User: The target is a HicB-like antitoxin of toxin-antitoxin system domain-containing protein from Pseudomonadota.

Target sequence: MYDYAIRFEQDSAPGVAVFCRDLPELNSYGDDRDHAVSEALDAIETALSVYVDQRRAIPPATAPQDGEHVVHLPVVIVAKIALWNSMIERGMKKADLCRLLGVHQAQGDRLVDFLHTSKIEQLEAALAALGKRLYVLVEVA

Starting minibinder: RPRYRHRPVLARDGRLAVVEIRSDDDEVELFQDASGRWRARIRSPDEEREVPVQVHPYYEPVR

Folding the sequences together gives this model.
């Protein structure tokens, strides 16, 4: 799954440290829990970008453990994870994706760049070109 | 809030941490304290802070 769980550590300092078991390079820090939660998505996106730079598959989220907080990712971020992992499965480089989609390098790079925005319809089209279909569920919170 | 909120950083021994920053100009050093726990020292012109971090081996991209 794609909803990573984070763990909070409050030490002698007034702030709150954040870690993620499934993304071990992830660290964040907030003034309090609400602030730390507000920073968590950016921390996750930055950690995910490391996997793209290293050309590694992004690990799945595992079931949350006691005391962890689940971060629900935006649909666009989940689509980028699926696209990147689908490329890794096929041994596909970014240039191959751009060629398949008929787009310039910068346009293709952005689709798997977790630090830039993308339109969901562009990600749907890219996934479809790789034989993948994106489903979205809306649930009562 | 600043646009740049987190940064990947390498330690001397090649370990990596993604750390919270408050400016693109922040200097970040990863080090171990006397007990062997990893910390990040984050220095800007106006402040210096230390936070606990976890580090991960850095995997060089295959070219």
């Amino acid at each position: 799954m794609y909803d990573y769980a984070i763990r909070f550590e409050q030490d002698s300092a007034p702030g709150v440290a954040v870690f993620c078991r499934d993304l071990p390079e992830l660290n964040s820090y907030g003034d309090d829990r609400d602030h730390a939660v507000s920073e968590a998505l950016d921390a996750i996106e930055t950690a995910l970008s490391v996997y793209v730079d290293q050309r590694r598959a992004i690990p799945p989220a595992t079931a949350p453990q006691d005391g962890e907080h689940v971060v629900h990712l935006p649909v666009v971020i989940v689509a980028k994870i699926a696209l990147w992992n689908s490329m890794i499965e096929r041994g596909m480089k970014k240039a191959d994706l751009c060629r398949l989609l008929g787009v310039h390098q910068a346009q293709g790079d952005r689709l798997v760049d977790f630090l830039h925005t993308s339109k969901i319809e562009q990600l749907e089209a890219a996934l479809a070109a790789l034989g993948k279909r994106l489903y979205v569920l809306v649930e009562v919170a | 809030r600043p646009r740049y909120r987190h940064r990947p950083v390498l330690a001397r021994d090649g370990r990596l941490a993604v750390v919270e920053i408050r400016s693109d100009d922040d200097e970040v050093e990863l080090f171990q304290d006397a007990s062997g726990r990893w910390r990040a020292r984050i220095r800007s012109p106006d402040e210096e802070r230390e936070v606990p971090v976890q580090v991960h081996p850095y995997y060089e991209p295959v070219r």

Reply: All structures here are computed, so every effect on binding is a prediction, not a measurement.

User: What does H6E do to the binder?

Reply: It is strongly disfavored by the calculation, so the starting design stays. Binder His6, in the first strand, hydrogen-bonds to target Ser28 and Asp42 and rests against Ala43 and Thr46. Glutamate yields no reliable placement, possibly because Asp42 repels its negative charge.

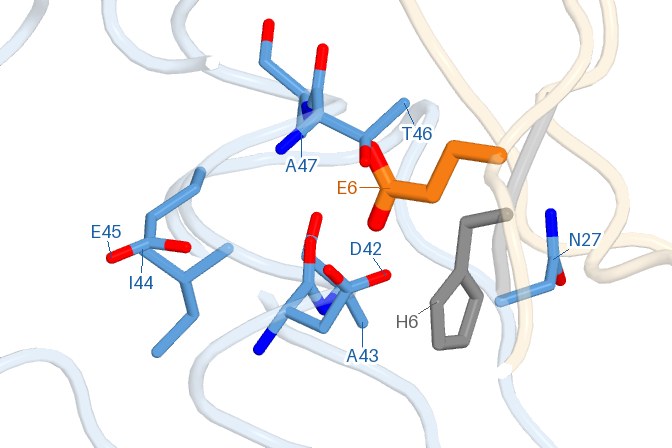
H6E is overlaid on the earlier pose near target Asp42, Ala43 and Thr46, with the old side chain gray, the new one orange and target residues blue. Throughout, dashed lines are the polar contacts of just the one model drawn; the text goes by what most predictions agree on, which may be fewer bonds.

User: What about H6F/Y59F?

Reply: Predicted binding is about the same, and neither mutation is kept. Binder Phe6 covers the same target residues as histidine, without its hydrogen bonds. In the binder's tail, Phe59 stays against target Arg56. The binder shifts, and its Glu20 gains hydrogen bonds to target Ser28 and Tyr29, which may compensate.

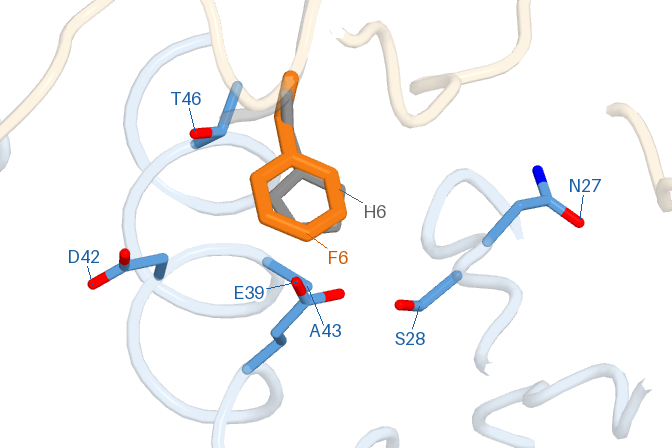
H6F is shown with target Ser28, Asp42, Ala43 and Thr46.

User: How does E20R/Q54M fare?

Reply: It is predicted to bind far more tightly and becomes the best design so far. Binder Glu20, in the second strand, only grazed the target. In a shifted pose, Arg20 forms a salt bridge with target Glu39, lies against Tyr29 and hydrogen-bonds to its backbone. Binder Met54 keeps glutamine's contacts with target Phe19 and Asn27. Placing a positive charge beside an acid plausibly helps, though this trial cannot separate the mutations.

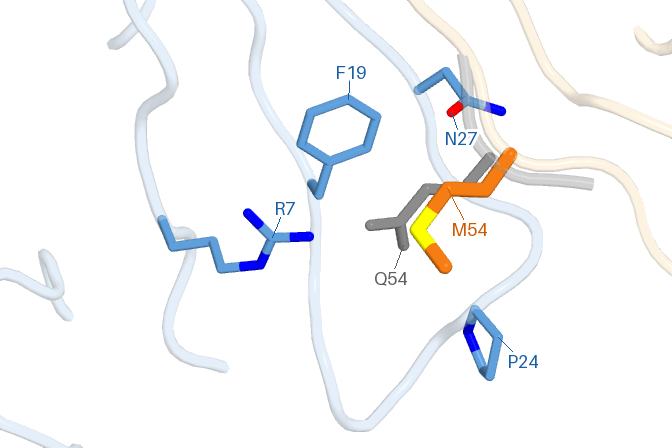
Q54M is shown with target Arg7, Phe19, Pro24 and Asn27.

User: And H56A?

Reply: The calculation favors it, so it is carried forward with E20R/Q54M. Binder His56, in the tail loop, touched target Pro24 and hydrogen-bonded to its backbone. Ala56 meets target Glu25 instead, while binder Val18 gains contact with target Ala47. The smaller side chain may let the surfaces settle together.

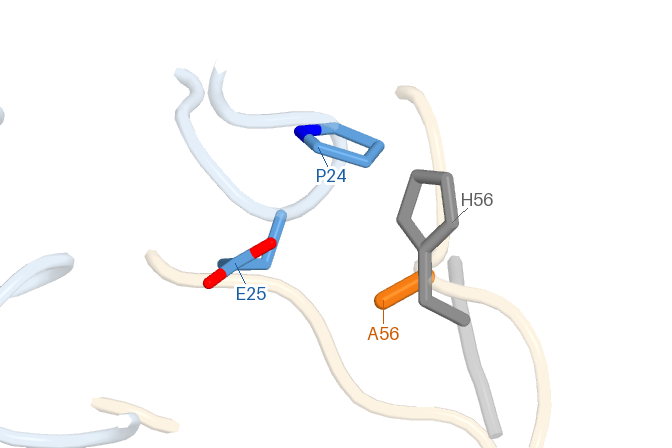
H56A is shown with target Pro24 and Glu25.

User: What happens with M54P/Y59R?

Reply: This pair is heavily disfavored by the calculation and is dropped. No dependable pose emerges. Proline could disrupt the backbone hydrogen bond from binder Met54 to target Asn27, while replacing binder Tyr59 with arginine puts a like charge near target Arg56. Either could be responsible.

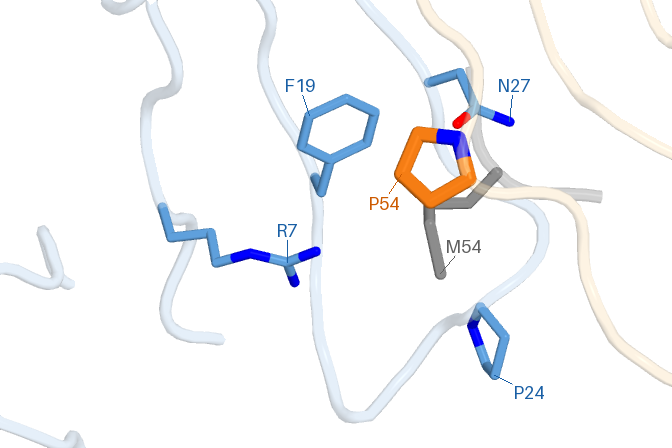
M54P is shown with target Phe19 and Asn27.

User: What does M54R do?

Reply: It leaves predicted binding essentially unchanged, so methionine stays. Binder Arg54 preserves the contacts with target Phe19 and Asn27 and adds a salt bridge to Glu9. The cost of pulling those charges from water may cancel their attraction.

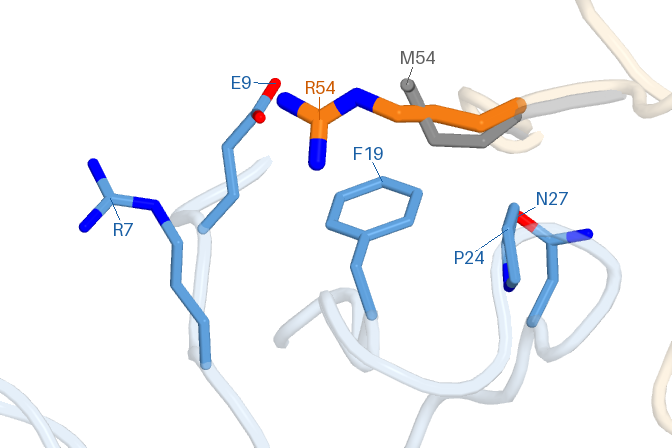
M54R is shown with target Glu9, Phe19 and Asn27.

User: How about R49L/P52N?

Reply: The calculation has no clear preference, and the pair is not kept. In the binder's fifth strand, Leu49 gives up arginine's salt bridge to target Asp31 and its contact with Tyr29. Binder Asn52 trades proline's packing against target Ala17 and Phe19 for hydrogen bonds to Ser12. Gains and losses may balance.

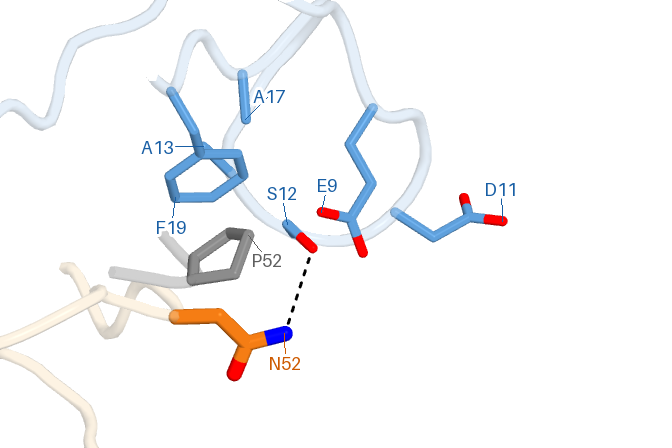
P52N is shown with target Ser12, Ala17 and Phe19.

User: And R7V?

Reply: It is predicted to bind more weakly, so arginine stays. Either residue at this position in the binder's first strand only brushes target Thr46, so direct contacts do not explain the result. Neighboring binder Pro8 loses its packing against target Thr46 and Val50, suggesting an indirect effect.

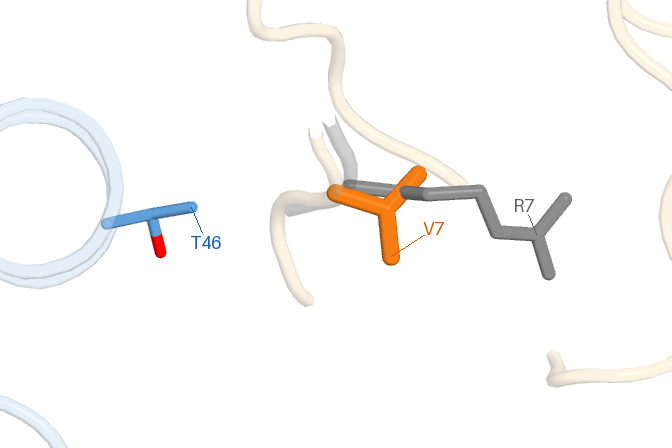
R7V is shown with target Thr46.

User: What comes of R49L/M54Q?

Reply: Predicted binding is level with the best design so far, which stays. Binder Leu49 touches target Tyr29 but cannot form the salt bridge to Asp31. Binder Gln54 retains target Phe19 and Asn27 and adds hydrogen bonds to the backbones of Cys20 and Pro24. That glutamine can return here suggests methionine was not central to the earlier gain.

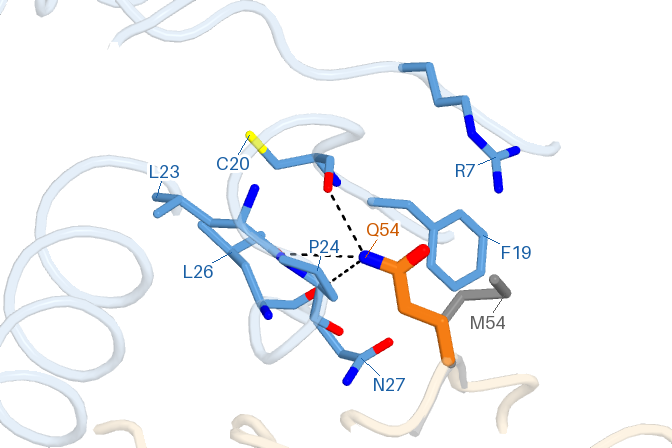
M54Q is shown with target Phe19, Cys20, Pro24 and Asn27.

User: How does V53Q fare?

Reply: It is predicted to bind far more weakly and is discarded. Binder Val53, just after the fifth strand, sits against target Asn27, whereas glutamine meets Tyr29 in a shifted pose. Binder Ile42 and Arg49 lose contact with that tyrosine, and the salt bridge to target Asp31 disappears. The longer, polar side chain may displace these neighbors.

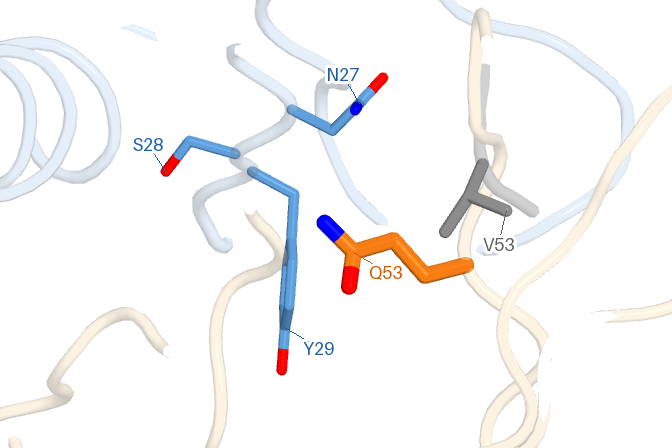
V53Q is shown with target Asn27, Ser28 and Tyr29, the old binder overlaid on the new pose.

User: What about R20V?

Reply: The calculation strongly disfavors it, and binder Arg20 stays. Valine lacks the reach and charge with which arginine engages target Tyr29, His35 and Glu39. The binder moves, putting Val20 against target Val136 and losing other contacts with Glu9 and Tyr29. This single mutation supports reading Arg20 as an anchor.

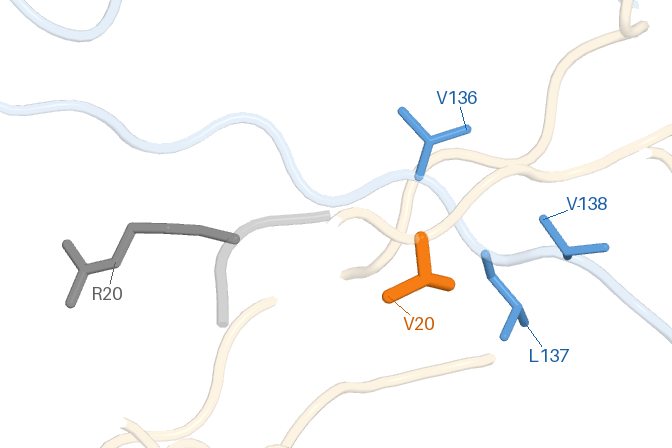
R20V is shown with target Val136, Leu137 and Val138, the old binder overlaid on the new pose.

User: And H6M?

Reply: This variant is predicted to bind more weakly and is not kept. Binder Met6 still touches target Ala43 and Thr46 but loses histidine's hydrogen bonds and its packing against Ser28, Glu39 and Asp42. Binder Pro8 also leaves the target helix. Phenylalanine covered more of this patch in an earlier trial, so lost coverage may matter alongside lost hydrogen bonds.

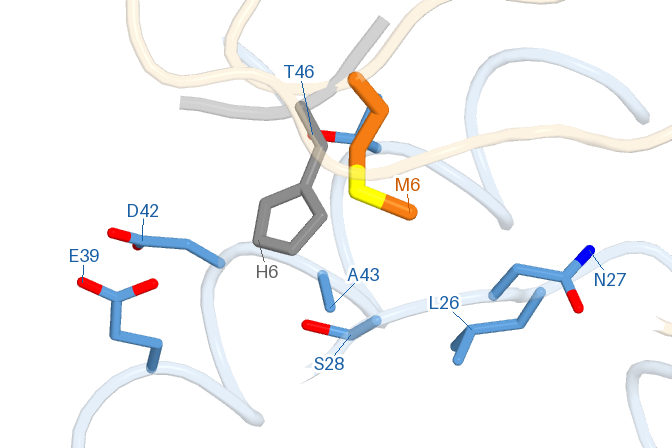
H6M is shown with target Ser28, Asp42, Ala43 and Thr46.

User: What does R37L/M54I do?

Reply: It is disfavored by the calculation and set aside. Leu37, in the binder's fourth strand, loses arginine's salt bridge to target Glu9, while binder Ile54 maintains the contacts with target Phe19 and Asn27. The missing charge or isoleucine's branching near the backbone could be the cause.

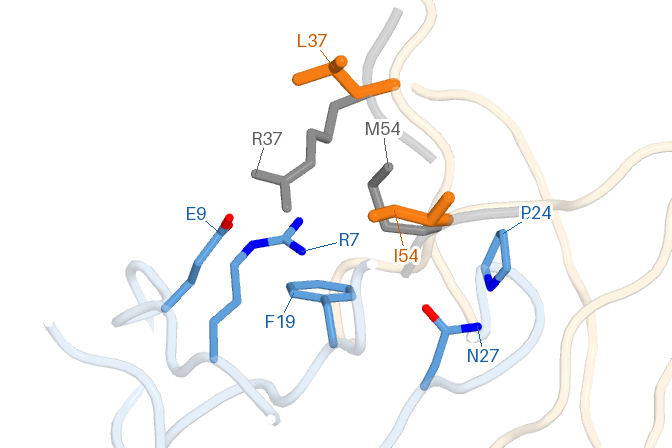
R37L/M54I is shown with target Glu9, Phe19 and Asn27.

User: How about A17P?

Reply: Much weaker binding is predicted, so alanine stays. Binder Ala17 hardly contacts target Glu25 and Asn27, but adjacent binder Val18 pairs with their backbones. With proline, no reliable pose is found, probably because its ring distorts the second strand and that pairing.

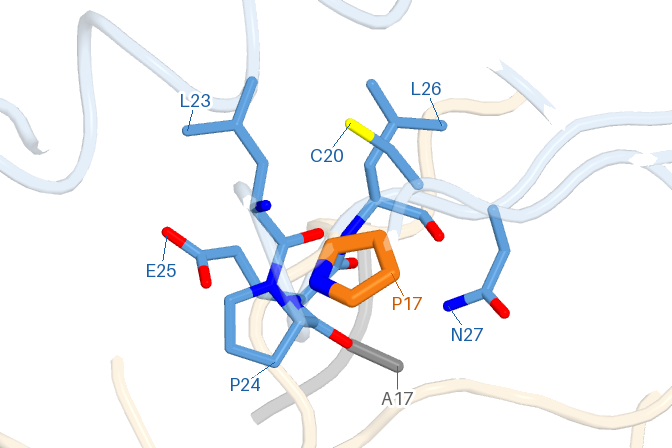
A17P is overlaid on the earlier pose beside target Glu25, Leu26 and Asn27.

User: What happens with M54E?

Reply: Predicted binding hardly changes, and the mutation is not adopted. Binder Glu54 adds a salt bridge to target Arg7 while keeping the Phe19 packing and the backbone hydrogen bond to Asn27. Since either charge is tolerated, those shared contacts seem to matter more than the side chain's tip.

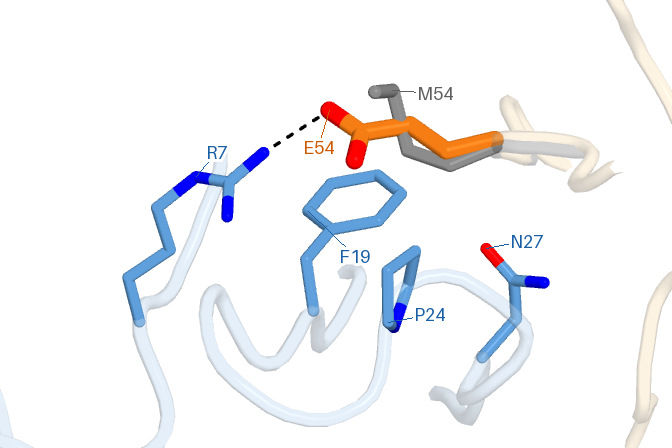
M54E is shown with target Arg7, Phe19 and Asn27.

User: And H6Y/V18N?

Reply: The pair is predicted to bind far more weakly and is dropped. The binder takes a different pose, with Tyr6 against target Val136 and Val138 instead of the helix around Asp42. Binder Val18 lay against target Glu25, Thr46 and Ala47, but Asn18 makes no lasting contact. Tyrosine's bulk or asparagine's polarity may be responsible.

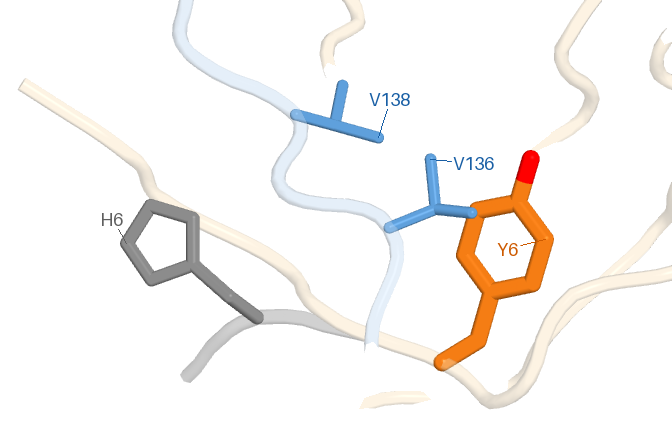
H6Y is shown with target Val136 and Val138, the old binder overlaid on the new pose.

User: What about L16F/R37N?

Reply: The calculation finds little difference, so neither is kept. Phe16, in the binder's second strand, meets target Glu25 and Val50 as leucine did. Binder Asn37 loses the salt bridge to target Glu9, which suggests that bridge is dispensable unless phenylalanine compensates.

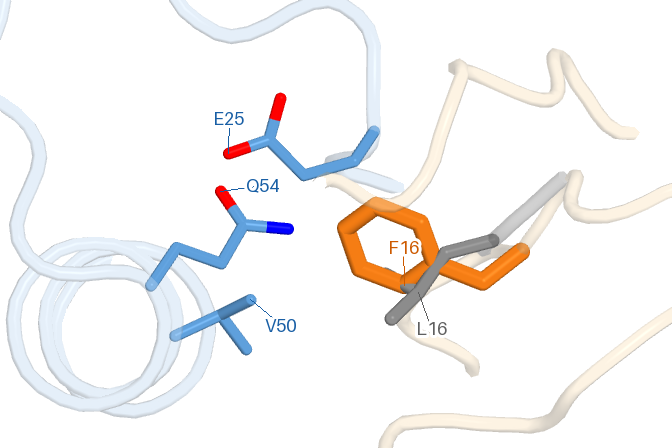
L16F is shown with target Glu25, Val50 and Gln54.

User: Which design is best overall?

Reply: The one carrying E20R/Q54M/H56A, which is predicted to bind far more tightly than the start and has a confidently modeled interface.

Its sequence: RPRYRHRPVLARDGRLAVVRIRSDDDEVELFQDASGRWRARIRSPDEEREVPVMVAPYYEPVR

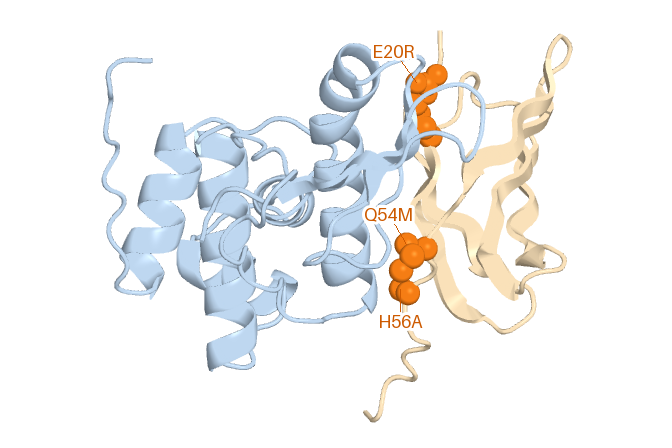
The whole complex is shown with the target pale blue, the binder pale orange and side chains that differ from the start as orange spheres.

User: What does this target want from a binder?

Reply: The predictions favor a long, positive side chain at binder position 20, where arginine reaches target Glu39 and Tyr29. They favor histidine at position 6, against target Ser28 and Asp42, though phenylalanine appears tolerated. They also support an undistorted strand around binder Val18 to pair with target Glu25 and Asn27, a compact valine at binder position 53, a small alanine at 56 and arginine at 7.

Binder position 54 accepts methionine, glutamine, arginine or glutamate, all of which retain target Phe19 and Asn27, and extra salt bridges there bring no predicted gain. The predictions argue against glutamate or methionine at binder position 6, valine at 7 or 20, glutamine at 53, and proline where the binder's backbone lies along the target.